# Side chains at a nanobody–metallopeptidase interface

The target was a metallopeptidase family protein from the Terrabacteria group: MIDVSDDDFEELVDRGLRLIPRQLLDALDNVAIVVEDHNDEDPSILGLYHGVALTERSVEWPTFLPDKISIYKDALCRYCSTHDQLVEEVAVTVVHEIGHHFGIDDARLHELGWG

The starting binder was a nanobody: EVQLVESGGGLVQPGGSLRLSCAASGFTISDYVVSWVRQAPGKGLEWIGRIIFGVLVAYNPSLKSLVTISRDNSKNTLYLQMNSLRAEDTATYYCARADEPDLFVRGGSLDGLAYWGQGTTVTVSS

Here is the predicted structure of the unmutated complex.
């Protein structure tokens, strides 16, 4: 568990995103990444891809609407012991959620080092 | 030469919606921090939100429910969608880019924003 200010957390997230291959981030043209304090339904999750909620709309929902990847500060700070671990965990969390966007399963992400 | 050109402003009724555009030239939007900032008549600058790497978005907490930042990398253009507009949203809206691609700009900060557009004016009135 680590204690960081909101401003310091933003800088650590920026550092984490810099670890991700830029080609992968560029592929998220219709996706925004947003930092939130916690997930109200499950405060233990580190990140969430919000494209799955499209099943609550209709099968004809326009796919050009932006998706969202949430990164949860409180859970990440509880999970990590150091700032360097947090930076790495942000990168892993984001790449994992990107995998959901492209339909890459967890086993394949683990084989690529994105656990 | 680095340029930012805002467009899409105009007169809109209260409760209405408007999408502003920020067309960038001389640089790639996804390489920099780019921010939306507004200035109501007779007031100071108010930070609306910013986007980093074309993906990481932060919003002013007081405006978060009213605005959405998005981009179209193929057009090198940033957007500001505004909904449920009120008279107090009457302002000139600017987009602004950080000085360097590696420069971190904290949410809520105008520091390090070196390149500004001329702005586009939004008037919310009956």
């Amino acid at each position: 568990m680590i204690d960081v200010s909101d401003d310091d957390f933003e800088e650590l997230v920026d550092r984490g995103l810099r670890l991700i291959p830029r080609q992968l981030l560029d592929a998220l043209d219709n996706v925004a990444i947003v930092v939130e304090d916690h997930n109200d339904e499950d405060p233990s999750i580190l990140g969430l891809y919000h494209g799955v909620a499209l099943t609550e709309r209709s099968v004809e929902w326009p796919t050009f609407l932006p998706d969202k990847i949430s990164i949860y500060k409180d859970a990440l700070c509880r999970y990590c012991s150091t700032h360097d671990q947090l930076v790495e965990e942000v990168a892993v969390t984001v790449v994992h959620e990107i995998g959901h966007h492209f339909g890459i399963d967890d086993a394949r992400l683990h084989e690529l080092g994105w656990g | 030469e680095v340029q930012l050109v805002e467009s899409g402003g105009g007169l809109v009724q209260p409760g209405g919606s408007l999408r502003l555009s920020c067309a960038a030239s001389g640089f790639t939007i996804s390489d920099y921090v780019v921010s939306w900032v507004r200035q109501a008549p007779g007031k100071g600058l108010e930070w609306i939100g910013r986007i980093i790497f074309g993906v990481l978005v932060a919003y002013n907490p007081s405006l978060k429910s009213l605005v959405t930042i998005s981009r179209d990398n193929s057009k090198n253009t940033l957007y500001l969608q505004m909904n449920s507009l009120r008279a107090e949203d009457t302002a000139t809206y600017y987009c602004a880019r950080a000085d360097e691609p590696d420069l971190f700009v904290r949410g809520g900060s105008l520091d390090g924003l070196a390149y500004w557009g001329q702005g586009t004016t939004v008037t919310v009135s009956s």

The site combined a helical surface of the target, bearing Glu10, Glu11, Asp14, Leu17, Arg18 and Arg22, with a strand around Ile33. The nanobody's CDR2 loop lay along that strand, where its Val55 and Val57 made backbone hydrogen bonds, while CDR3 met the charged helix. Residues are numbered sequentially along each chain, without an antibody numbering scheme.

All structures, and all verdicts on whether a substitution helped, hurt or left binding alone, came from computation rather than measurement.

## Round 1: Glycine 107 to glutamine

Changing glycine 107 to glutamine in CDR3 gave a predicted loss against the starting design. The glycine backbone had hydrogen-bonded to the target's Glu10. The variant could not be placed reliably on the target, so its contacts were unknown, although the loop may have needed glycine's flexibility.

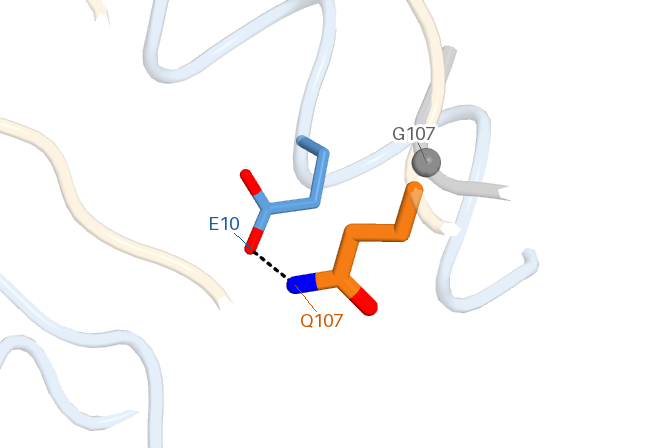
Glycine 107 to glutamine beside Glu10, with the old residue in gray, the new one in orange and the target in blue. Only one of the repeated predictions is pictured each time, with dashes for its possible hydrogen bonds; a bond that most other predictions lack is treated as absent in the text.

## Round 2: Isoleucine 52 to threonine

Substituting isoleucine 52 to threonine in CDR2 made the design far more likely to bind, by the model, and it became the running best. Both residues only grazed the target's Asp14. Elsewhere, the binder's Lys64 gained a salt bridge to target Glu36, but the contacts at position 52 did not explain so large an effect.

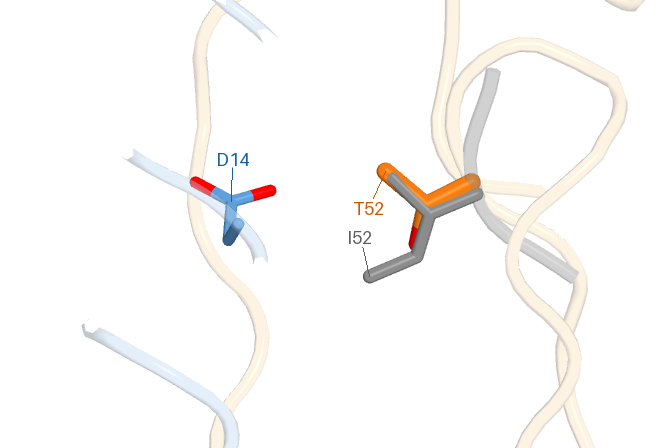
Isoleucine 52 to threonine, with the target's Asp14.

## Round 3: Aspartate 31 to glutamate

In CDR1, aspartate 31 to glutamate left predicted binding about the same and was not kept. Aspartate had formed a salt bridge with the target's Arg22, whereas the longer glutamate found no lasting partner. That bridge apparently contributed little.

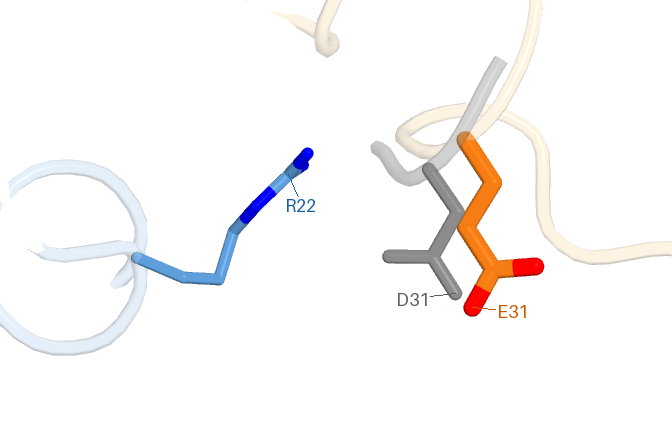
Aspartate 31 to glutamate, with the target's Arg22.

## Round 4: Valine 57 to leucine

With valine 57 changed to leucine in CDR2, the design was expected to be a much weaker binder, so valine stayed. Leucine preserved the backbone hydrogen bond to target Ile33 and the packing against Ala32, and also reached Val34, while the binder's Lys64 lost its salt bridge. Valine branches next to the backbone and favors an extended conformation, which may have suited this strand pairing better.

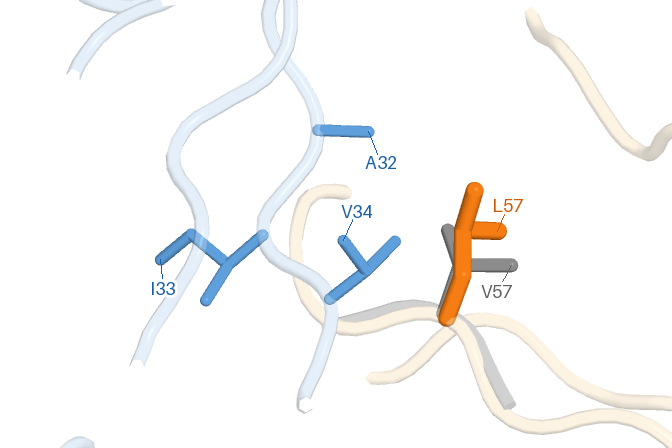
Valine 57 to leucine, with target residues Ala32, Ile33 and Val34.

## Round 5: Leucine 103 to glutamine

Leucine 103 to glutamine, in CDR3, made no appreciable difference to predicted binding, and the running best stood. Leucine had merely brushed the target's Arg18, and glutamine held no consistent contact, so there was probably little to lose.

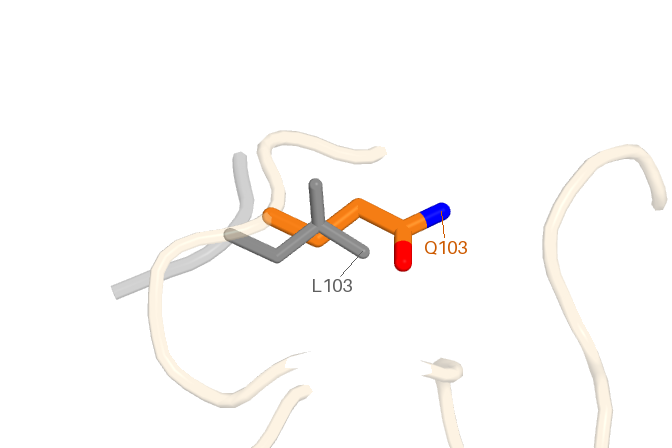
Leucine 103 to glutamine, with no target residue near enough to show.

## Round 6: Arginine 106 to proline

After arginine 106 was changed to proline in CDR3, the design was about as likely to bind, by the model, and arginine was retained. Salt bridges to the target's Asp8 and Glu11 gave way to a glancing contact with Asp7, and binder Val57 stopped resting on target Ala32. Water competes for surface charges, which could explain why those bridges seemed dispensable.

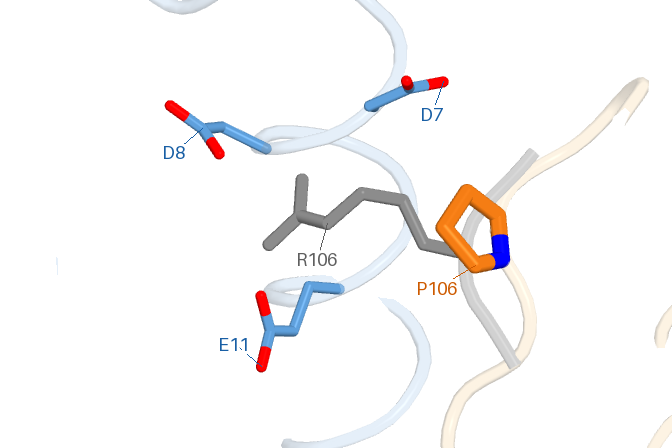
Arginine 106 to proline, with target residues Asp7, Asp8 and Glu11.

## Round 7: Aspartate 102 to glycine

The variant taking aspartate 102 to glycine, also in CDR3, was predicted to bind more weakly and was set aside. Both residues hydrogen-bonded to the target's Arg18 through their backbone, so the contacts offered no explanation. Glycine may have made the loop more mobile and costlier to order.

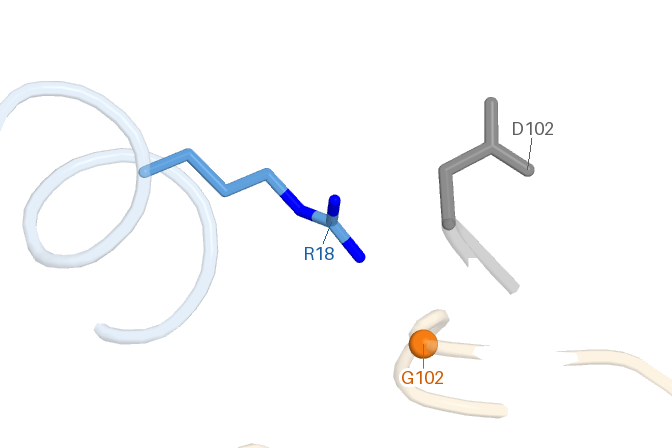
Aspartate 102 to glycine, with the target's Arg18.

## Round 8: Alanine 58 to serine

Alanine 58 to serine, in CDR2, brought a predicted gain and joined Thr52 in the running best. Alanine had scarcely reached the target's Glu10, but serine formed a hydrogen bond with it. A small hydroxyl group is a natural partner for a carboxylate, and this bond was the likely source of the improvement.

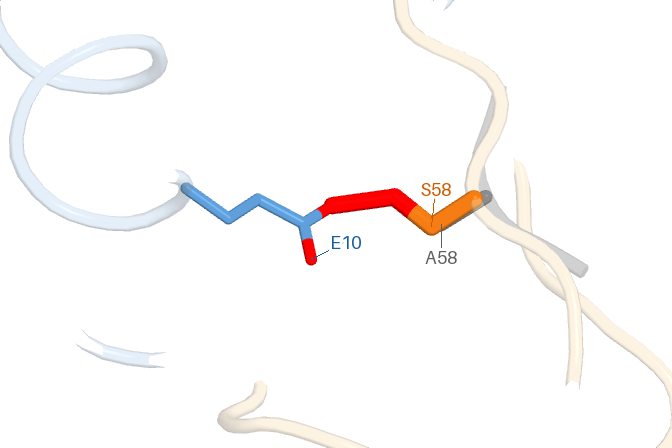
Alanine 58 to serine, with the target's Glu10.

## Round 9: Valine 57 to glutamate

Changing valine 57 to glutamate made the nanobody less likely to bind, by the model, and the substitution was dropped. Glutamate maintained the backbone bond to target Ile33 and lay against Ala32, while the bridge from binder Lys64 to target Glu36 disappeared. Like leucine, glutamate lacks a branch beside the backbone and may have supported the strand less well.

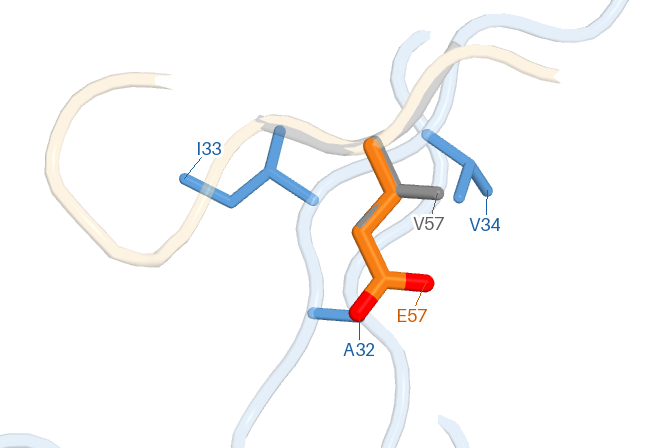
Valine 57 to glutamate, with target residues Ala32, Ile33 and Val34.

## Round 10: Valine 55 to tryptophan

With valine 55 changed to tryptophan in CDR2, the design was predicted to bind more tightly and became the running best. Tryptophan kept valine's packing against target Leu28 and Ile33, along with the backbone bond to Ile33. It added contact with Asp29 and a hydrogen bond to the backbone of Leu25, so its broad ring and NH donor plausibly both helped.

Nearby, binder Phe53 traded contact with target Asp14 for Leu25, and binder Leu56 lost touch with target Leu17. The Lys64 salt bridge also went, suggesting that it was not essential.

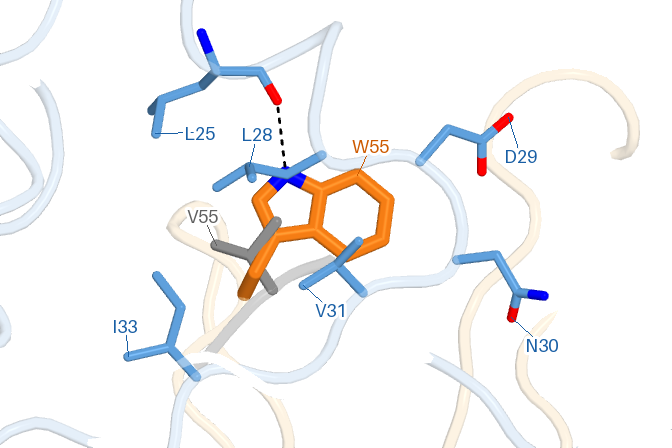
Valine 55 to tryptophan, with target residues including Leu25, Leu28, Asp29 and Ile33.

## Round 11: Phenylalanine 53 to aspartate

Phenylalanine 53 to aspartate, in CDR2, was predicted to be roughly neutral and was not carried forward. The ring had rested against target Leu17, Arg18 and Leu25. Aspartate instead formed a salt bridge with Arg18 while sitting near the like charge of Asp14, and binder Trp55 picked up contact with target Val31. These changes may have offset one another.

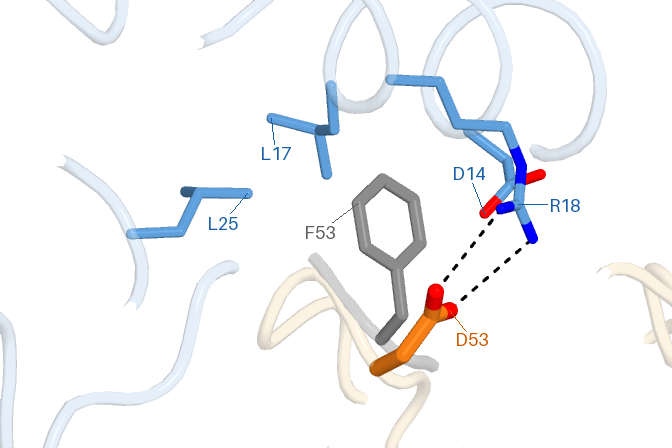
Phenylalanine 53 to aspartate, with target residues Asp14, Leu17, Arg18 and Leu25.

## Round 12: Valine 57 to tyrosine

Valine 57 to tyrosine produced a large predicted loss, leaving the running best in place. Tyrosine made the same contacts as valine with target Ala32 and Ile33. However, binder Trp55 lost its hydrogen bond to target Leu25 while gaining packing against Leu17 and Leu25, and binder Phe53 lost contact with Leu25. The Lys64 bridge returned. The bulky ring may have unsettled the way CDR2 sat along the strand.

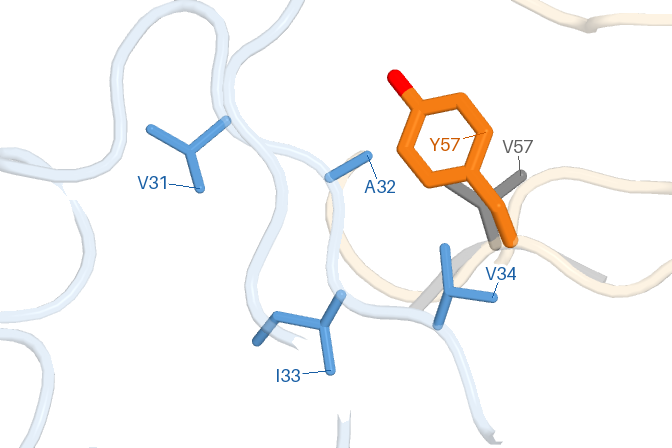
Valine 57 to tyrosine, with target residues Val31 through Val34.

## Round 13: Serine 58 to tyrosine

Taking serine 58 to tyrosine was expected to give a far weaker binder, so serine remained. The hydrogen bond to target Glu10 was replaced by packing against Glu10 and Val35. Binder Leu56 regained target Leu17, and the backbone of binder Gly107 bonded to Glu10, but these did not compensate. The position seemed to need a small side chain.

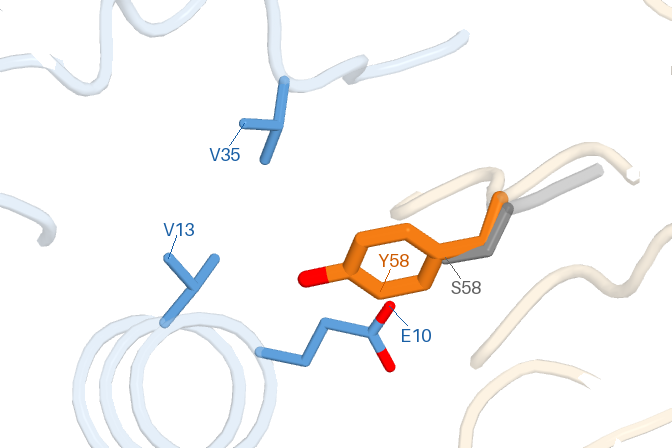
Serine 58 to tyrosine, with target residues Glu10, Val13 and Val35.

## Round 14: Phenylalanine 53 to tyrosine

Phenylalanine 53 to tyrosine left modelled binding essentially unchanged, and phenylalanine was kept. The new ring still lay against target Arg18 and Leu25 but exchanged Leu17 for Arg22. The binder's framework residues Thr68 and Gln81 also met target Leu65. The two rings apparently served about equally well.

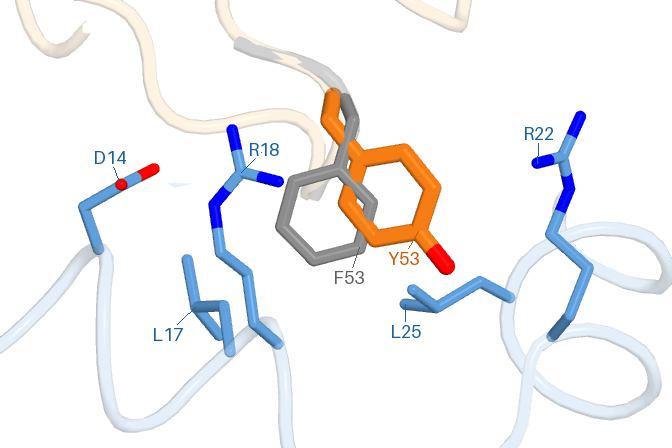
Phenylalanine 53 to tyrosine, with target residues including Leu17, Arg18, Arg22 and Leu25.

## Round 15: Aspartate 31 to glutamate

Aspartate 31 to glutamate, now tried alongside Ser58 and Trp55, brought neither a clear predicted gain nor a loss, and the running best stood. The salt bridge to target Arg22 dwindled to a faint contact, again suggesting that little depended on it.

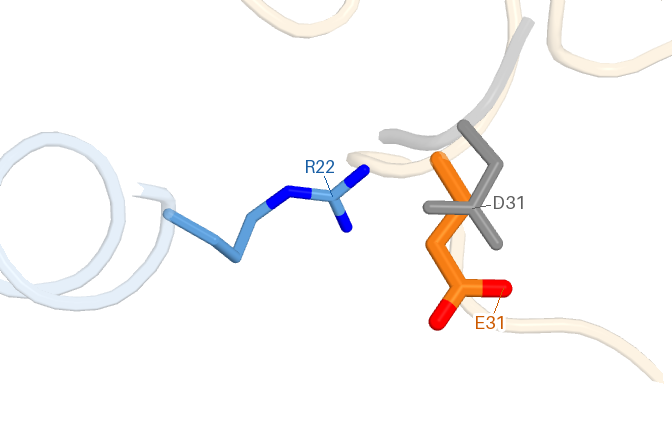
Aspartate 31 to glutamate, beside the target's Arg22.

## The overall best and what the target favored

The best design was the one from round 10: EVQLVESGGGLVQPGGSLRLSCAASGFTISDYVVSWVRQAPGKGLEWIGRITFGWLVSYNPSLKSLVTISRDNSKNTLYLQMNSLRAEDTATYYCARADEPDLFVRGGSLDGLAYWGQGTTVTVSS

It carried isoleucine 52 to threonine, valine 55 to tryptophan and alanine 58 to serine, all in CDR2. It was expected to be a much stronger binder than the starting design, and its interface was modelled with confidence.

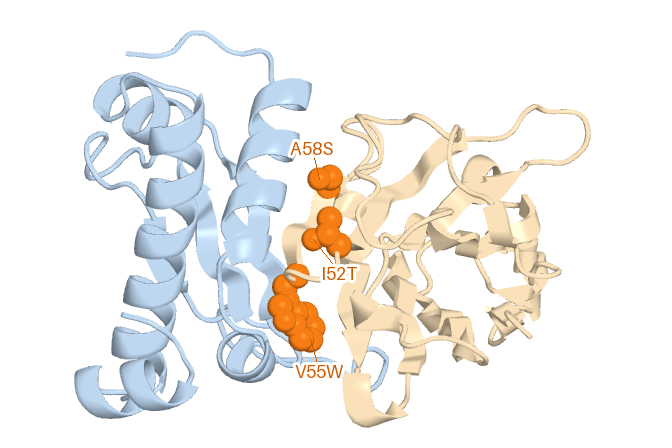
The final complex, with the target in pale blue, the binder in pale orange and the side chains that differ from the start as orange spheres.

The predictions favored a binder whose CDR2 paired with the target strand at Ile33. At binder position 55 they preferred tryptophan, a large ring able to donate a hydrogen bond, and at 57 a compact, branched valine. Position 58 did best with a small hydroxyl directed at target Glu10, and position 52 with threonine over isoleucine, for reasons that remained unclear. Binder Arg50, Leu56 and Phe104 also contacted the helix but were never varied.

The predictions argued against longer or bulkier side chains at 57, a large ring at 58, glycine at 102 and glutamine at 107. They tolerated the substitutions tried at 31, 53, 103 and 106, even where salt bridges were lost. Overall, they favored side chains sized to fit along the paired strand, with hydrogen-bond donors placed where the target offered a partner.